Designing a nanobody against a Naegleria glyoxalase-family protein

A binder to this site must cover aromatic and aliphatic side chains while accommodating the polar groups scattered among them. Burying a nonpolar surface is generally favorable, but burying a polar group costs energy unless it finds a partner to replace water. The site is built mainly from strands and loops, and belongs to the target, a glyoxalase/fosfomycin resistance/dioxygenase domain-containing protein from Naegleria. All structures and binding outcomes here are computed rather than measured.

Target sequence: MRVSVAPYLFFDGNCEQVLKFYQTALGGDLRLQRYSNLPSTGDHHQVLPNDWNDKILHGSLFLPTNNNELLLMACDHREKGKVHGGYSLSVSVDDPEQGQHIFKALSEGGKVLMKYDKTFWARGYGMLEDQFGITWQVNCH

Starting nanobody: QVQLVESGGGLVQAGGSLRLSCAASGFIYVIVWVAWYRQAPGKEREWVAAIVLLHDITKYADSVKGRFTISRDNAKNTVYLQMNSLKPEDTAVYYCYVWSLRDYWGQGTQVTVSA

Predicted starting complex, target first:
């Protein structure tokens, strides 16, 4: 029996910016589909009222491992993308220096909630809120 | 194993109705959007309708607006195309299309509208 879990995040128009930021911080392959990728007749291509053509209908970030593991998904959604809170995303790494690099990258433009440092249970651990309001924990055992 | 199974096609008189079903199974990743395409003999495949599942956005080709409705039943992993006020011009093989990180196509179901 196999079960997997990955977050699906909703944003209010900046999903591409967010996903590219995470790709830079975590690495991996980013796959995007935009609202403009949806089919149309072609005969009535007018300027869309809300200009959501370039917004993200779906995005996925994959870690380039043996199995191309899915790290997270996200999209732009006018209603669901307005608020984040009550959770954090956890990153686990095997190398404390890699953990420090990821922590620094994710915290850029955001705020440190717990400084990344050695603890009695981890060779590196920290908590942060990134510039988009998403809370992270970075952990190296 | 990904499977898309269309059903509900058949022969109907002009002005009648049919409901096509597309049952999806075996997908590992989220299904982002589903569409119906059709192909009449000797013609190129053309788009008919689409639904974006997370956003409940529906779109229709101009030739079917007001007559066709795309909808879904998440409990059954099935998307429907309700076709009303059918015309002989609607005669075609109708294909279910799914986008889930890549495209997937069904085998098609025949719809024949007689005058």
């Amino acid at each position: 029996m196999r079960v997997s879990v990955a977050p699906y995040l909703f944003f209010d128009g900046n999903c591409e910016q967010v996903l590219k930021f995470y790709q830079t911080a975590l690495g991996g392959d980013l796959r995007l589909q935009r609202y403009s990728n949806l089919p149309s007749t072609g005969d009535h291509h007018q300027v869309l009222p809300n200009d959501w053509n370039d917004k993200i209908l779906h995005g996925s970030l994959f870690l380039p491992t043996n199995n191309n593991e899915l790290l997270l998904m996200a999209c732009d959604h006018r209603e669901k993308g307005k608020v984040h809170g009550g959770y954090s995303l956890s990153v686990s790494v095997d190398d404390p220096e890699q953990g420090q690099h990821i922590f620094k990258a994710l915290s850029e433009g955001g705020k440190v909630l717990m400084k990344y440092d050695k603890t009695f249970w981890a060779r590196g651990y920290g908590m942060l809120e990134d510039q988009f309001g998403i809370t992270w924990q970075v952990n190296c055992h | 194993q990904v499977q898309l199974v269309e059903s509900g096609g058949g022969l109907v008189q002009a002005g009648g109705s049919l409901r096509l079903s597309c049952a999806a199974s075996g997908f590992i990743y989220v299904i982002v959007w589903v569409a119906w395409y059709r192909q009449a003999p000797g013609k190129e495949r053309e788009w008919v309708a689409a639904i974006v599942l997370l956003h409940d956005i529906t779109k229709y080709a101009d030739s079917v607006k007001g007559r066709f409705t795309i909808s879904r039943d998440n409990a059954k992993n099935t998307v429907y195309l309700q076709m009303n006020s059918l015309k002989p011009e609607d005669t075609a093989v109708y294909y279910c299309y799914v986008w889930s990180l890549r495209d997937y196509w069904g085998q098609g179901t025949q719809v024949t509208v007689s005058a």

Residues are numbered sequentially along each chain, without an antibody numbering scheme. Each mutant is made from the best nanobody so far, called the template. Residues belong to the nanobody unless identified as the target's.

Mutant 1. Y29H replaces a CDR1 tyrosine that rests against target F62 and L70. Bearing this replacement, the nanobody is predicted to bind with unchanged strength, and the template stays. H29 makes no lasting contact, which suggests that the tyrosine contributes little in its starting arrangement.

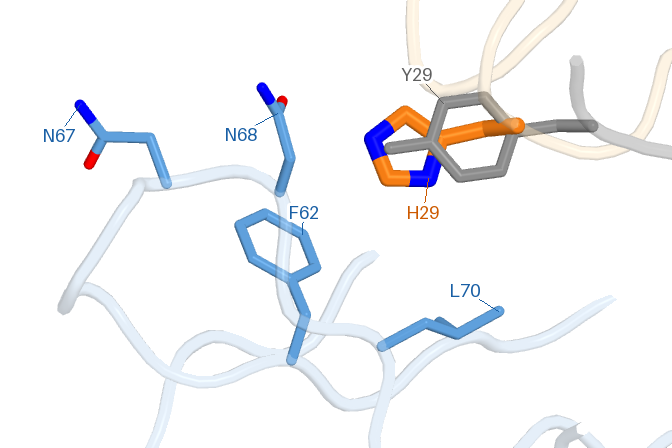
Y29H near target F62, N67, N68 and L70, with the old side chain gray, the new one orange and target residues blue. The close-ups each come from a single predicted structure, whose polar contacts are dashed; the text counts only contacts that most of the models share.

Mutant 2. L101I alters a CDR3 leucine that touches target F62. The predicted effect on binding is neutral, so the replacement is not kept. Isoleucine reaches the same ring, and this nonpolar contact seems indifferent to where the side chain branches.

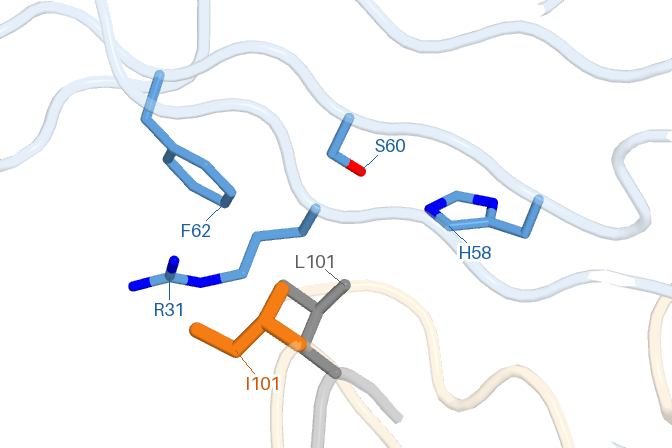
L101I beside target R31, H58, S60 and F62.

Mutant 3. Y29F, H55E and L101F come together. Y29 and L101 both touch target F62, while H55 in CDR2 hydrogen-bonds to target Y35 and lies against target C75 and H77. Judged against the template, the set confers diminished predicted binding and is dropped. The complex cannot be modelled reliably, so contacts offer no explanation. Burying a glutamate's charge may be costly, but no single replacement can be blamed.

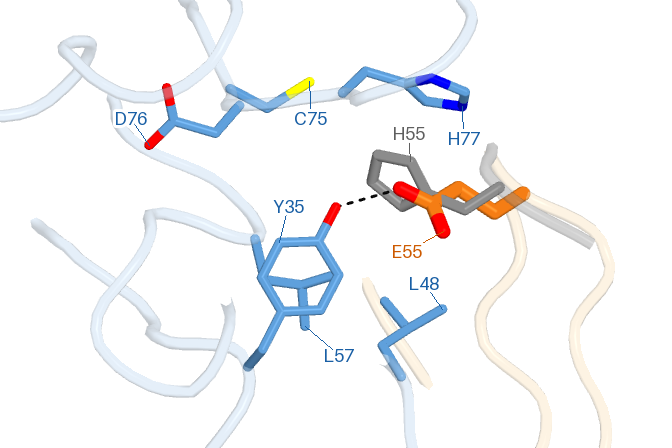
H55E among target Y35, L48, L57, C75, D76 and H77.

Mutant 4. Y29V, V32F and L54F alter the tyrosine by target F62 and L70, a valine against target L57 and H58, and a leucine against target Y8 and F10. This mutant is expected to bind far less tightly than the template and is discarded. No dependable binding geometry emerges. The phenylalanines may crowd spaces suited to smaller side chains, although the three effects cannot be separated here.

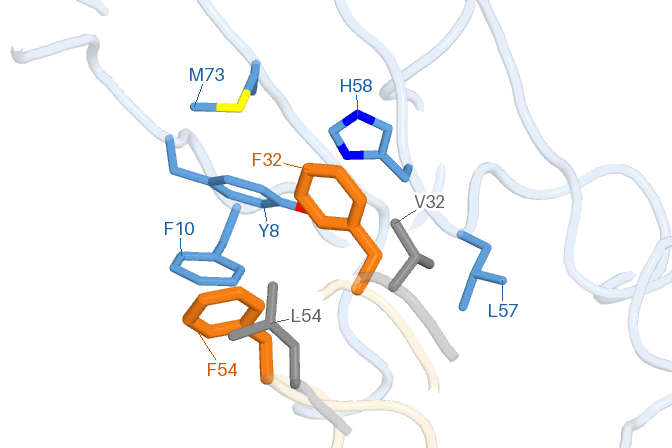
L54F and V32F with target Y8, F10, L57, H58 and M73.

Mutant 5. Y29V is now combined with A50S and K59T. A50 grazes target P39, while K59 lies along target L38 and hydrogen-bonds to the backbone of target P39. The mutant is a comparable hit in the prediction, leaving the template unchanged. V29 only brushes target L70, S50 still grazes target P39, T59 meets target H44, and F27 picks up target R2. The new contacts may offset the lost ones.

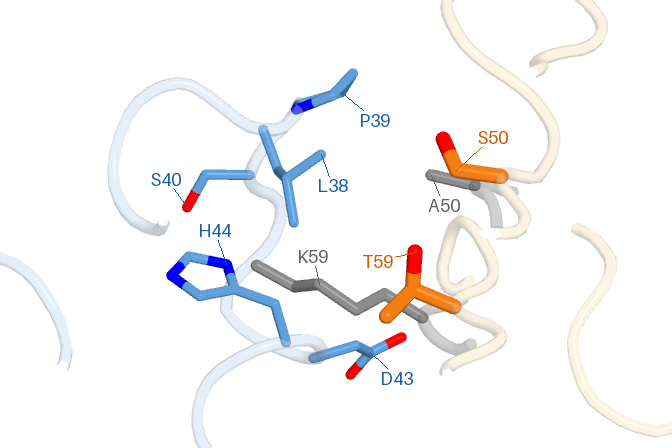
K59T and A50S near target L38, P39, S40, D43 and H44.

Mutant 6. Y29F, A50R and H55K change residues next to target F62, P39 and Y35, respectively. With these replacements, the nanobody is predicted to bind much less strongly, and none is kept. Its placement on the target is uncertain. Two long, positively charged side chains could be hard to accommodate, but there are no reliable contacts to confirm this.

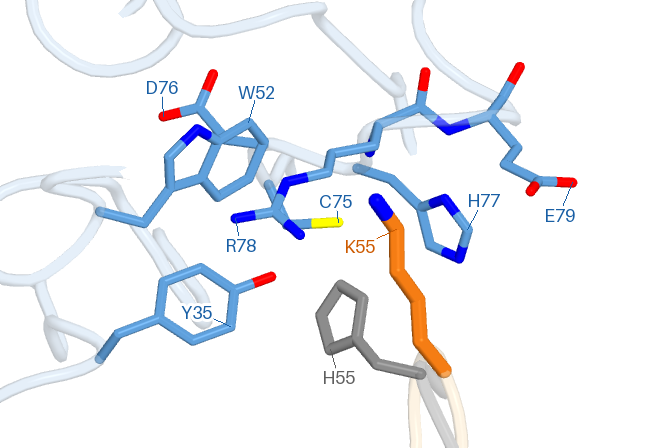
H55K, laid onto the template's pose, near target Y35, W52, C75, D76, H77, R78 and E79.

Mutant 7. H55Q changes only the histidine that hydrogen-bonds to target Y35 and touches target C75 and H77. Its computed effect on binding is favorable, and this mutant becomes the template. Q55 keeps the bond to target Y35 and now lies against target L57, hydrogen-bonding to its backbone. The flexible, neutral amide probably reaches both partners more easily than a rigid ring can.

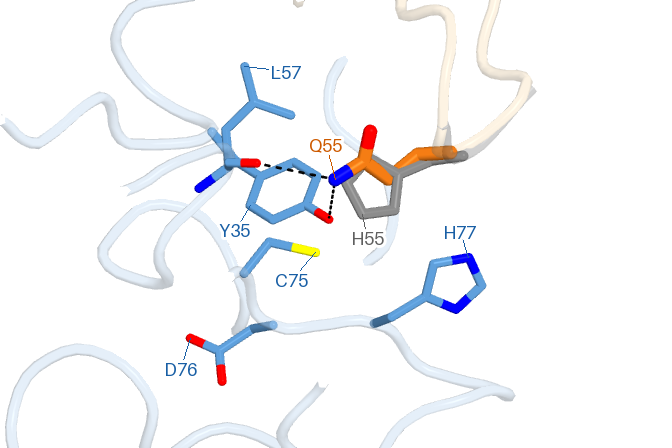
H55Q with target Y35, L57, C75, D76 and H77.

Mutant 8. L101I is tried on the new template, where the leucine still touches target F62. It confers no change in predicted binding and is not carried forward. I101 preserves that contact, again suggesting that either isomer fits. Elsewhere, A50 settles against target P39 and D62 gains a backbone hydrogen bond with target T41, without evident benefit.

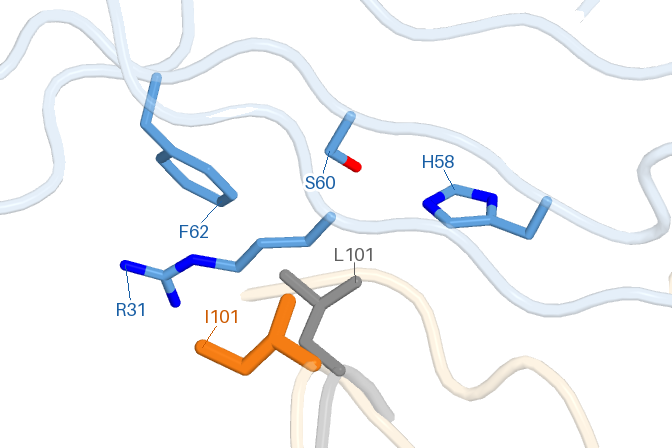
L101I near target R31, H58, S60 and F62.

Mutant 9. K59L replaces a CDR2 lysine that touches target L38 and Q46 and hydrogen-bonds to the backbone of target P39. The mutant is expected to bind more tightly than the template and takes its place. L59 retains only the contact with target L38. Pairing two leucines plausibly avoids the cost of stripping water from a charge, which may outweigh the lost hydrogen bond.

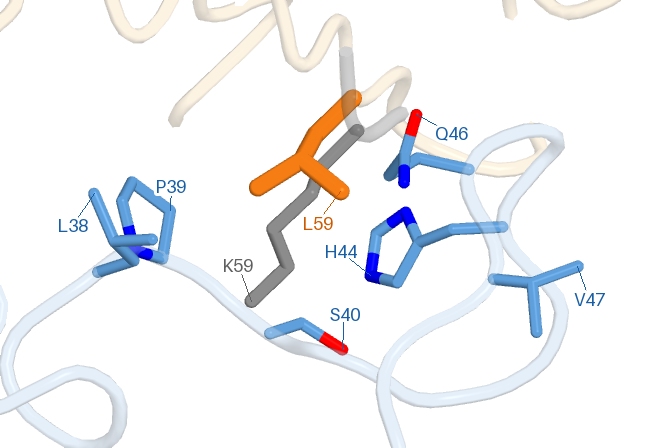
K59L beside target L38, P39, S40, H44, Q46 and V47.

Mutant 10. Y29H is made where the tyrosine now touches target F62 and hydrogen-bonds to the backbone of target N68. The modelled result is a hit comparable to the template, which stays. H29 holds on to target F62, and K65 forms a salt bridge with target D43. The backbone bond appears either dispensable or compensated.

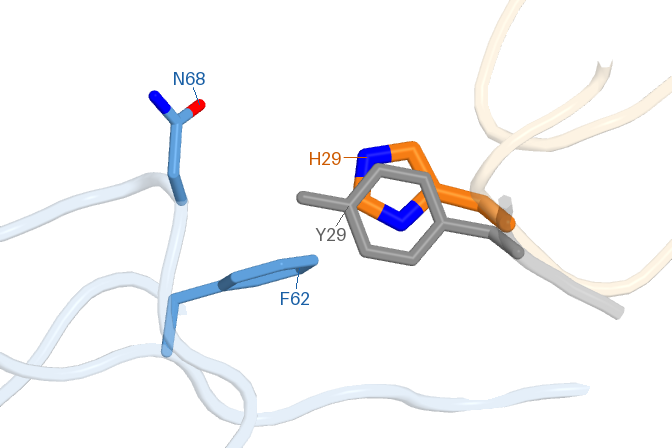
Y29H with target F62 and N68.

Mutant 11. L54T replaces the CDR2 leucine lying against target Y8 and F10. Bearing threonine, the nanobody is predicted to bind less strongly, so leucine stays. T54 has no stable contact, and the hydrogen bonds from W33 to target Q33 and from Q55 to the target backbone disappear, although Y29 gains target L70 and I57 gains target R78. Threonine is probably too short and polar to cover the aromatic pair.

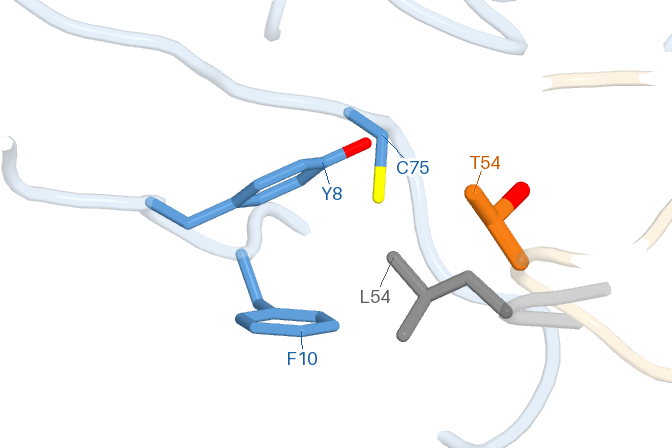
L54T near target Y8, F10 and C75.

Mutant 12. Y29H, L54I and L101I alter both residues on target F62 and the leucine on target Y8 and F10. The computed call is neutral, and the template is retained. All three keep those packing partners. V30 gains target M73 and K65 pairs with target D43, while W47 loses target S40. Isoleucine branches like threonine, so its tolerance at position 54 suggests that nonpolar surface matters more than branching.

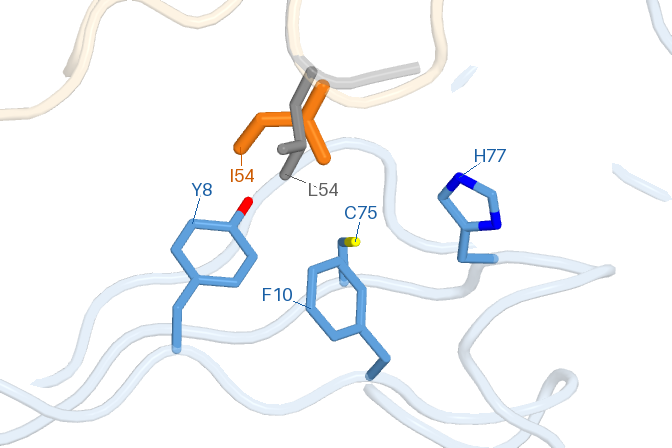
L54I with target Y8, F10, C75 and H77.

Mutant 13. V52Y replaces a CDR2 valine in contact with target L38. Relative to the template, it confers greatly diminished predicted binding and is rejected. Y52 touches target Y35 and L57 and hydrogen-bonds to the backbone of the former. However, Y29 trades target F62 for L70, W47 trades target S40 for L38, and W33 loses target P39. The large ring seems to make its own contacts by displacing the rest of the interface.

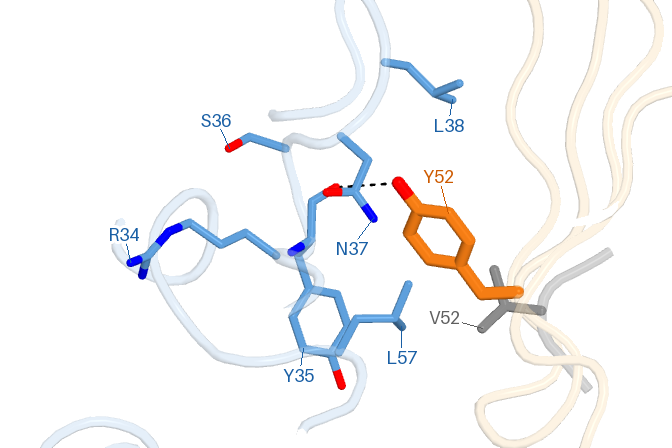
V52Y among target R34, Y35, S36, N37, L38 and L57.

Mutant 14. T58L changes a CDR2 threonine that only skims target Q46. The mutant is expected to bind about as well as the template and is not adopted. L58 finds no steady partner, so the added nonpolar surface presumably goes unused.

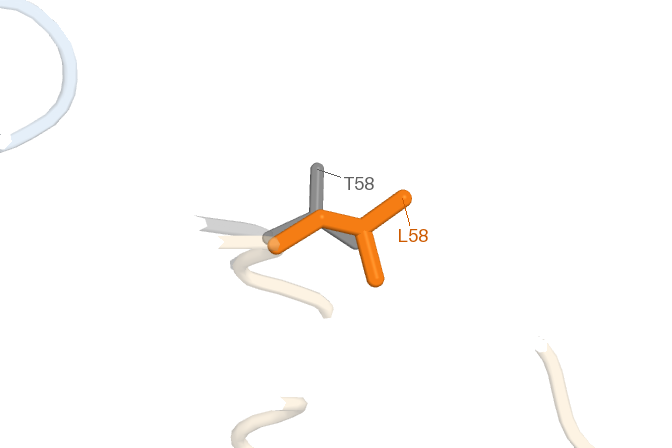
T58L, with no target residue close enough to draw.

Mutant 15. I28T, V30I and L54I are combined. In CDR1, I28 has no persistent contact and V30 lightly touches target H58 and M73, while L54 covers target Y8 and F10. The mutant is a stronger predicted hit and becomes the template. T28 remains free, I54 keeps the aromatic pair, and I30 rests against target H58 and M73. Y29 exchanges its bond to target N68 for hydrogen bonds to target H58 and S60. Since L54I was part of a neutral set in mutant 12, a closer CDR1 fit is a plausible cause, but no replacement is isolated.

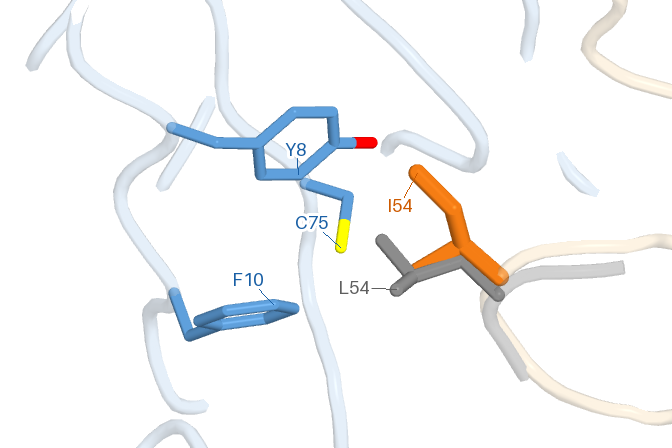
L54I beside target Y8, F10 and C75.

This last template is the best design overall. It carries I28T, V30I, L54I, H55Q and K59L, has a confidently modelled interface, and is predicted to bind far better than the starting nanobody.

Final sequence: QVQLVESGGGLVQAGGSLRLSCAASGFTYIIVWVAWYRQAPGKEREWVAAIVLIQDITLYADSVKGRFTISRDNAKNTVYLQMNSLKPEDTAVYYCYVWSLRDYWGQGTQVTVSA

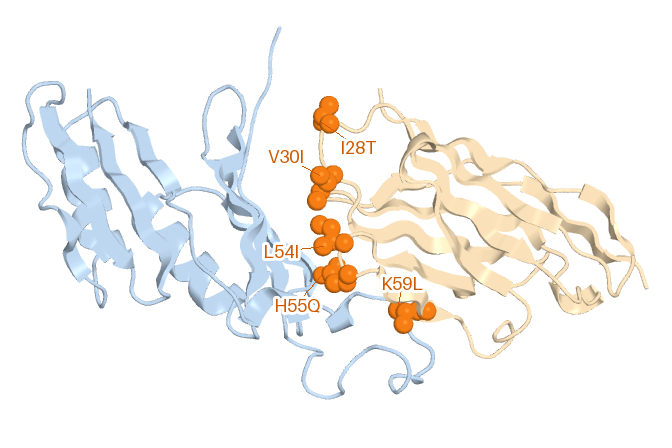
The final complex, with the target pale blue, the nanobody pale orange and side chains that differ from the start as orange spheres.

For this target, the predictions favor aliphatic side chains in CDR2: valine at 52 against target L38 and L57, leucine or isoleucine at 54 over target Y8 and F10, and leucine at 59 beside target L38. At 55 they favor glutamine, whose neutral amide bonds to both target Y35 and the backbone of target L57.

Around these, Y29, I30 and V32 gather on target H58, although position 29 tolerates histidine in earlier templates. Either leucine or isoleucine at 101 serves target F62. W33 and W99 meet target Q33, I57 meets target V47, and framework W47 covers the target loop from P39 to T41, but these four positions are untested.

The predictions argue against a bulky ring at 52 and a small polar residue at 54. Less certainly, because the evidence comes from combined replacements, they also disfavor charges at 50 or 55 and phenylalanine at 32, 54 or 101.